# Fitting antibody loops to an acidic site on a DUF7878 protein

How can a binder satisfy a cluster of carboxylates when an arginine, exposed backbone and hydrophobic side chains lie close by? That is the problem posed by this site on a DUF7878 domain-containing protein from Hymenobacter. The structures and binding changes described here all come from computation, not experiment.

Target sequence: MKFLFRITEVNKALLIKYPYAALDGSLTVLIKEVMFFDNEGISLLDFAMCVGKWLKEIATGSFLDFDYSSNEYEENPVLHFSRINNHYYTLHSAWVESYADNILGLGEITHCLRIFLQELDTYMQQEYGVAFSNIPLLTLH

Starting antibody Fv: VH: EVKLVESGGGLVKPGGSLKLSCTASGITIGRGSMSWVRQIPEKRLEWVASIGRRGSTEYPDSVKGRFTISRDNVRNILYLQMSSLRSEDTALYYCARIESKNYWGQGTLVTVSS VL: DIVMTQAAFSNPVTLGTSASISCRSTKSYPLENLINETYWYLQKPGQSPQLLIYQGFMRASGVPDRFSSSGSGTDFTLRISRVEAEDVGVYYCAQRFEIPLTFGGGTKLEIK

Backbone model:
Amino acid sequence: MKFLFRITEVNKALLIKYPYAALDGSLTVLIKEVMFFDNEGISLLDFAMCVGKWLKEIATGSFLDFDYSSNEYEENPVLHFSRINNHYYTLHSAWVESYADNILGLGEITHCLRIFLQELDTYMQQEYGVAFSNIPLLTLH
Amino acid sequence: EVKLVESGGGLVKPGGSLKLSCTASGITIGRGSMSWVRQIPEKRLEWVASIGRRGSTEYPDSVKGRFTISRDNVRNILYLQMSSLRSEDTALYYCARIESKNYWGQGTLVTVSS
Amino acid sequence: DIVMTQAAFSNPVTLGTSASISCRSTKSYPLENLINETYWYLQKPGQSPQLLIYQGFMRASGVPDRFSSSGSGTDFTLRISRVEAEDVGVYYCAQRFEIPLTFGGGTKLEIK
Repeated sequence: MKFLFRITEVNKALLIKYPYAALDGSLTVLIKEVMFFDNEGISLLDFAMCVGKWLKEIATGSFLDFDYSSNEYEENPVLHFSRINNHYYTLHSAWVESYADNILGLGEITHCLRIFLQELDTYMQQEYGVAFSNIPLLTLH
Repeated sequence: EVKLVESGGGLVKPGGSLKLSCTASGITIGRGSMSWVRQIPEKRLEWVASIGRRGSTEYPDSVKGRFTISRDNVRNILYLQMSSLRSEDTALYYCARIESKNYWGQGTLVTVSS
Repeated sequence: DIVMTQAAFSNPVTLGTSASISCRSTKSYPLENLINETYWYLQKPGQSPQLLIYQGFMRASGVPDRFSSSGSGTDFTLRISRVEAEDVGVYYCAQRFEIPLTFGGGTKLEIK
């Protein structure tokens, strides 16, 4: 699977102080090269903080559902990984009408999300001079 | 069904001003980026303005300082305020959403001629 | 600015045969997880542009499977298998990686 992004709007003054609203874009999720989710108007750093928090929980052995929801959206969850067991999850979104083959291994999900975070961090450093290490809410331990 | 309907085009003299409107239905224009794209007949398409979900605006150098994109999210209307018009601004002006979901209006003709 | 270059005319094609339309950009995008922001549009006579291909290879809703795209680096191709009379029009490639958003000059599909 892949998590693809495009930056559409940045408020550089807010990147460190208030990342929740500082970076907007499109998010695309592919499952085996098939489009699962493809939507604009995503708060990408808000999503990234949610991902980082969940990845930390998984790494400590807390196998929770992943949920990305926000009051800024009319329909929620934007993305949700429902736990089947400690190895497999199903992917859901209120923004997607129908699903095909949405059962995924935890290892694949976490690997692909870490790559997404690394690529977004690289892009921000190249384009805006701000890395995740400069943003307290995105600093992972 | 998504529908974008432009209006406000017409004949204007060089140095003049004109305000275009685009009424949208079936989409919420404030949820994502909206754009104006123009086309001189039988020539290439040219992007001329975009406004993002959080209100940031972008323009190419050819129109920067002369054109202003804005919107009314309550009425679901997109605007293009054009000033200091030149003959090279003569074109069919499309209102569009050109992100992952893609919608175009039918265009409104602006003619800049003395 | 990223320039998208197309020939003004395709090689004329016979109905029912394949056509290819080429596009070249002045820049490539190396990040793996950056959305491929290359697009193909068809403008039929008297109509507004309509999306055919988005994100480099994805067919838009309602577009027949005889339309496909390929490309790598800076070179992109739209392929039309079994060309039909309703395919006549001008085909534009576009990039949305960077502002200003830019379109190719258009390629007119010619039927023999």

HC and LC mark the binder's heavy and light chains, and residues without a chain label belong to the target. Numbering runs sequentially along each chain.

At the start, HC R53 and HC R54 form salt bridges with D24 and E72, while HC E99 and LC E37 pair with R6. Each trial is compared with the incumbent, the best design so far.

## Trial 1: LC N33F/M58Y

What do aromatic substitutions in CDR-L1 and CDR-L2 do?

Prediction: LC N33F/M58Y ranks better and becomes the incumbent. LC M58 lay against M35, whereas the tyrosine rests on K2, L4 and L30, a largely aliphatic patch that plausibly suits a ring. LC F33 only grazes Q126, giving up the asparagine's hydrogen bonds to the F3 and F5 backbone and its packing on L4 and E119. The pose shifts, and HC S33 gains hydrogen bonds to E40. Neither substitution can be credited alone.

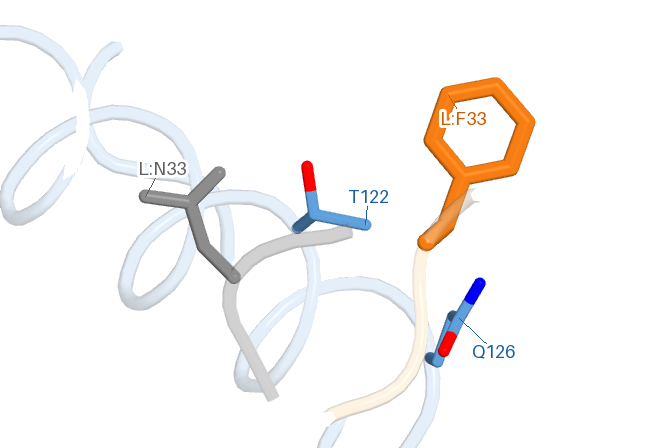
LC N33F near T122 and Q126, with the old side chain gray, the new one orange and target residues blue. Dashes in these pictures mark polar contacts in a single prediction; a bond that most other predictions lack is treated as absent in the text.

## Trial 2: LC F33M

Can methionine stand in for the CDR-L1 phenylalanine?

Prediction: LC F33M ranks far worse, and the complex cannot be placed reliably. A rigid ring may support the loop better than a flexible chain, but the phenylalanine's faint contact with Q126 does not explain so large a drop.

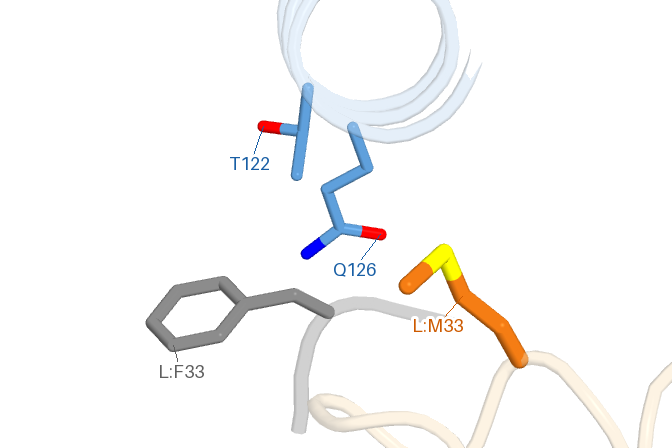
LC F33M overlaid beside target T122 and Q126.

## Trial 3: LC G56V

What happens when a CDR-L2 glycine becomes valine?

Prediction: With LC G56V, the design ranks worse. Neither residue holds a lasting contact with the target, yet HC E99 loses packing against R6, and HC S100 against D38 and N39, while CDR-L1 gains some. The effect is probably indirect, since branched valine restricts backbone shapes that glycine allows.

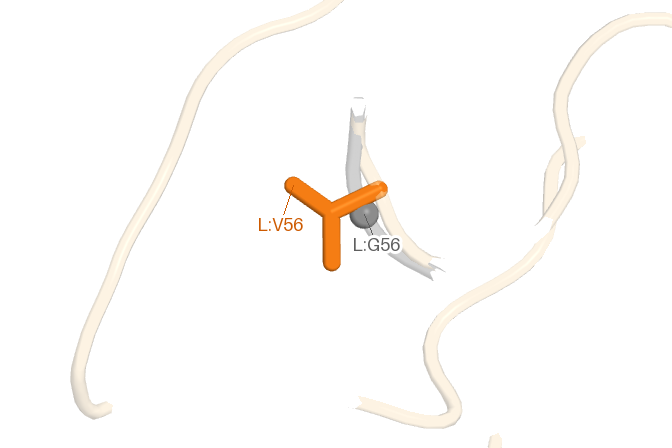
LC G56V, with no target residue near enough to draw.

## Trial 4: HC G52T and LC L34D

How does threonine in CDR-H2 fare alongside aspartate in CDR-L1?

Prediction: Together, HC G52T and LC L34D rank far worse, leaving no dependable pose. The glycine only brushed E9, and the leucine Q126. Threonine may crowd its loop, or aspartate may be unwelcome near an acidic surface, but the two effects cannot be separated.

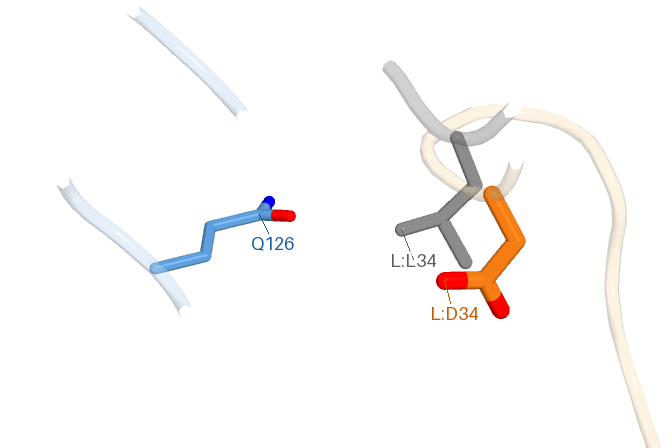
LC L34D beside target Q126.

## Trial 5: LC E37W

What if tryptophan replaces this CDR-L1 glutamate?

Prediction: LC E37W ranks far worse. The glutamate made a salt bridge with R6, and the variant has no convincing placement. Loss of the charge pair, the bulk of the indole, or both could be responsible.

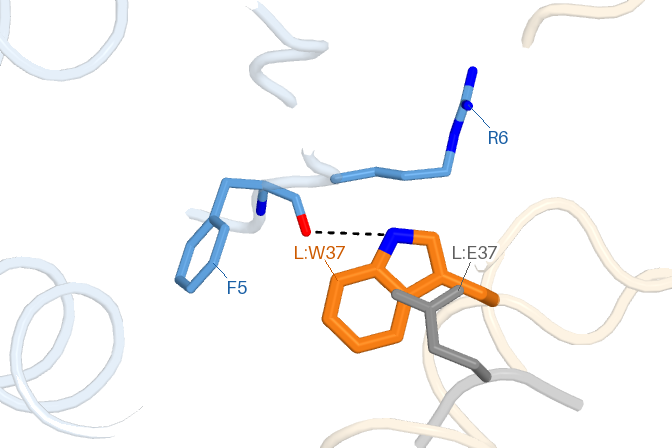
LC E37W with target F5 and R6.

## Trial 6: LC L101Y

How does tyrosine compare with leucine in CDR-L3?

Prediction: The LC L101Y variant ranks worse. Leucine scarcely reached R6, and tyrosine hydrogen-bonds to it. However, the pose moves, and HC E99 loses packing on R6 and T8 while approaching the like charge of E40. The new bond seems not to repay that disturbance.

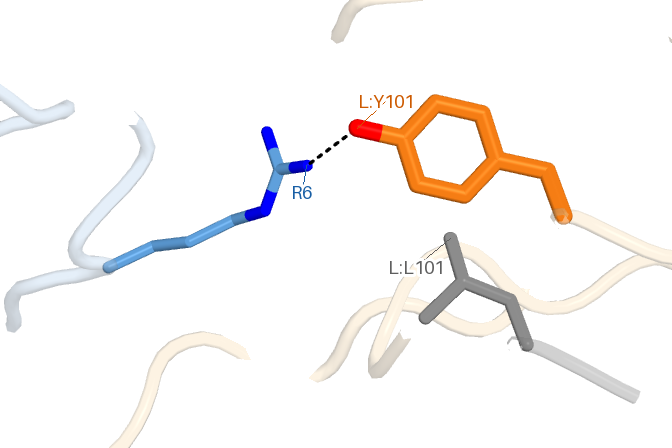
LC L101Y next to target R6.

## Trial 7: HC G32H/R54Y

What comes of placing rings in CDR-H1 and CDR-H2?

Prediction: HC G32H/R54Y ranks worse. The tyrosine keeps the arginine's hydrogen bonds to E9 and S43 and extends its packing to A22 and L23, but forfeits the salt bridges with D24 and E72. The histidine loses the glycine's marginal contact with E40, and in the shifted pose HC S33 no longer bonds to E40. Charge may matter more than extra packing here, although either substitution could cause the decline.

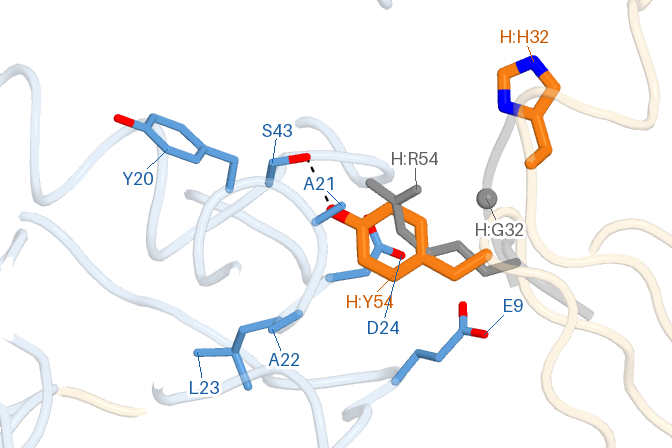
HC G32H/R54Y with target residues including E9, A21, D24 and S43.

## Trial 8: HC R31Y/S100R

What if CDR-H1 gives up an arginine and CDR-H3 acquires one?

Prediction: HC R31Y/S100R ranks far worse, with no trustworthy pose. HC R31 only skimmed E40, G41 and E74, but HC S100 nestled against D38 and N39 and bonded to the E40 backbone. Arginine may be too large for that space despite its complementary charge, though the tyrosine could also contribute.

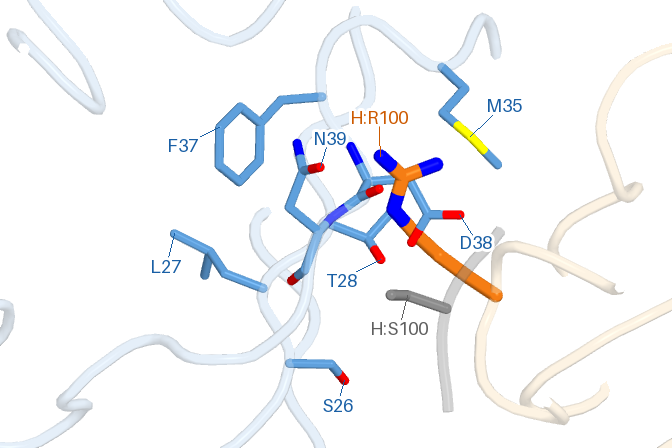
HC S100R overlaid near target residues including F37, D38 and N39.

## Trial 9: LC R96G

What does removing this CDR-L3 side chain do?

Prediction: LC R96G ranks worse. Glycine keeps the backbone hydrogen bond to R6 and removes a close approach of two positive charges, but also loses the arginine's packing there. The binder repositions, gaining a salt bridge from LC K27 to E127 and losing the bonds from HC S33 to E40. The arginine's shape may be worth more than its repulsion costs.

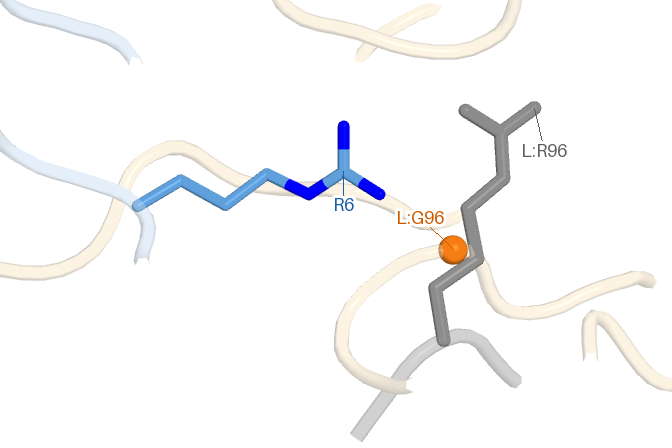
LC R96G overlaid beside target R6.

## Trial 10: HC G32N/S100T

How are modest polar substitutions received in CDR-H1 and CDR-H3?

Prediction: The HC G32N/S100T pair ranks far worse, and its placement is uncertain. Threonine retains a hydroxyl but adds a methyl where serine fitted against D38 and N39, while asparagine enlarges a glycine at the edge of E40. Crowding at HC position 100 would also fit trial 8, but neither trial isolates it.

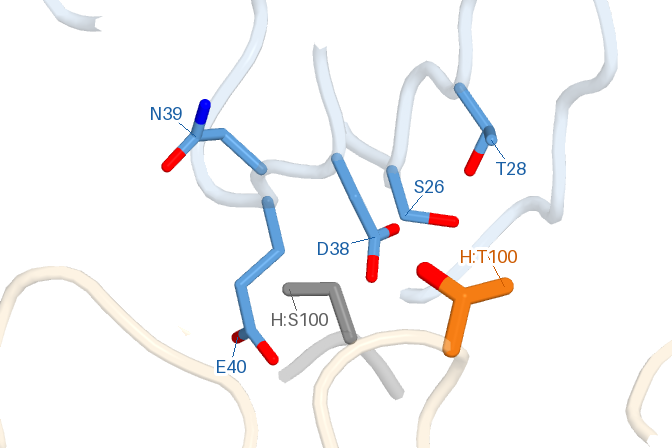
HC S100T overlaid near target residues including D38, N39 and E40.

## Trial 11: HC G52A

What difference does one methyl group make in CDR-H2?

Prediction: HC G52A ranks better and is carried forward. Alanine packs against E9, which glycine hardly reached, although the hydrogen bond from HC R53 to S43 and the salt bridge from HC R97 to E40 drop out. The methyl probably fills a small gap. The threonine of trial 4 might overfill it, but that variant also carried LC L34D.

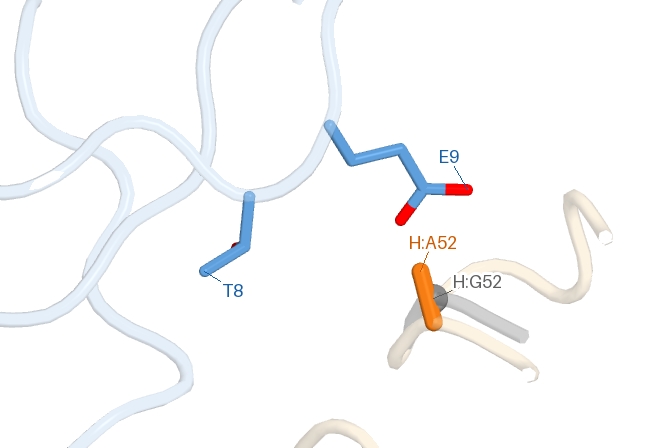
HC G52A beside target T8 and E9.

## Trial 12: LC Q55K

Does lysine suit this glutamine position in CDR-L2?

Prediction: LC Q55K ranks far worse than the new incumbent. Glutamine hydrogen-bonded to the F5 backbone, whereas lysine merely brushes S26 and T28. The hydrogen bonds from HC S100 to E40 and from HC K101 to D38 also disappear. A neutral amide, able to donate and accept, appears better matched to this strand.

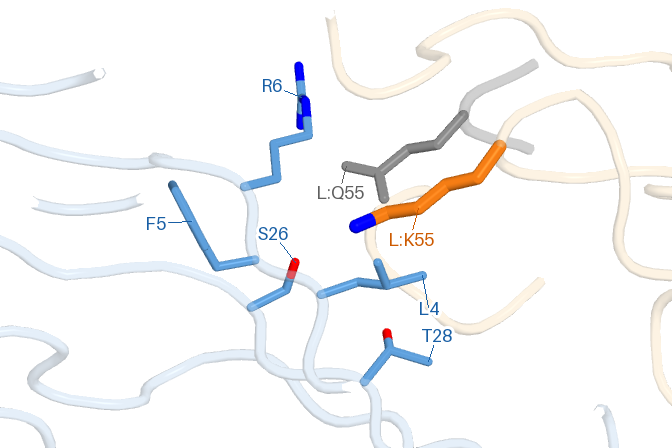
LC Q55K with target L4, F5, R6, S26 and T28.

## Trial 13: LC E98R

What follows from reversing a charge in CDR-L3?

Prediction: LC E98R ranks better and joins the incumbent. Glutamate had no persistent target contact, while arginine forms a salt bridge with E127 on a helix. LC F33 also settles against Y123 and Q126, although LC I35 loses packing on F5. The long cationic chain plausibly helps hold the light chain against this helix.

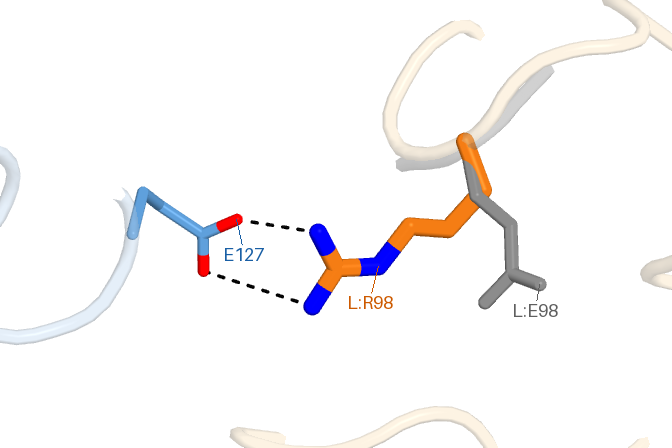
LC E98R next to target E127.

## Trial 14: HC G55K

What is the effect of lysine in place of this CDR-H2 glycine?

Prediction: With HC G55K, the design ranks far worse and yields no reliable pose. Glycine made only glancing contact with E9, which does not explain the loss. The loop may need its small size or backbone freedom.

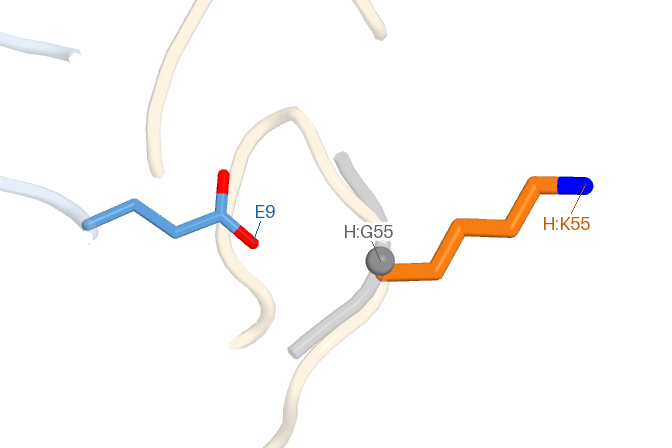
HC G55K overlaid beside target E9.

## The resulting design

The best design carries HC G52A and LC N33F/M58Y/E98R. It ranks far better than the start in predicted binding, and its interface is modelled with moderate confidence.

Final sequence: VH: EVKLVESGGGLVKPGGSLKLSCTASGITIGRGSMSWVRQIPEKRLEWVASIARRGSTEYPDSVKGRFTISRDNVRNILYLQMSSLRSEDTALYYCARIESKNYWGQGTLVTVSS VL: DIVMTQAAFSNPVTLGTSASISCRSTKSYPLEFLINETYWYLQKPGQSPQLLIYQGFYRASGVPDRFSSSGSGTDFTLRISRVEAEDVGVYYCAQRFRIPLTFGGGTKLEIK

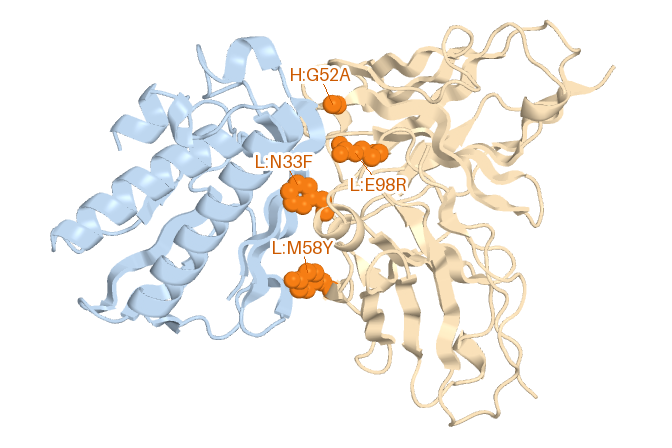
The whole final complex, with the target pale blue, the binder pale orange and side chains that differ from the start as orange spheres.

## What does this target want from a binder?

The predictions favor charges with specific partners: arginines at HC 53 and 54 for D24 and E72, arginine at LC 98 for E127, and glutamates at LC 37 and HC 99 for R6. LC R96 appears worth keeping for its packing, despite its charge.

They also favor aromatic rings, introduced together, at LC 33 against the helix and at LC 58 over K2, L4 and L30. Close to the strands, the preferred design uses small or neutral polar side chains: alanine at HC 52 against E9, serines at HC 33, 56 and 100 for hydrogen bonds, and glutamine at LC 55 for the F5 backbone.

They argue against enlarging the glycines at HC 55 and LC 56, trading salt bridges for bulk, or adding positive charge simply because the target is acidic.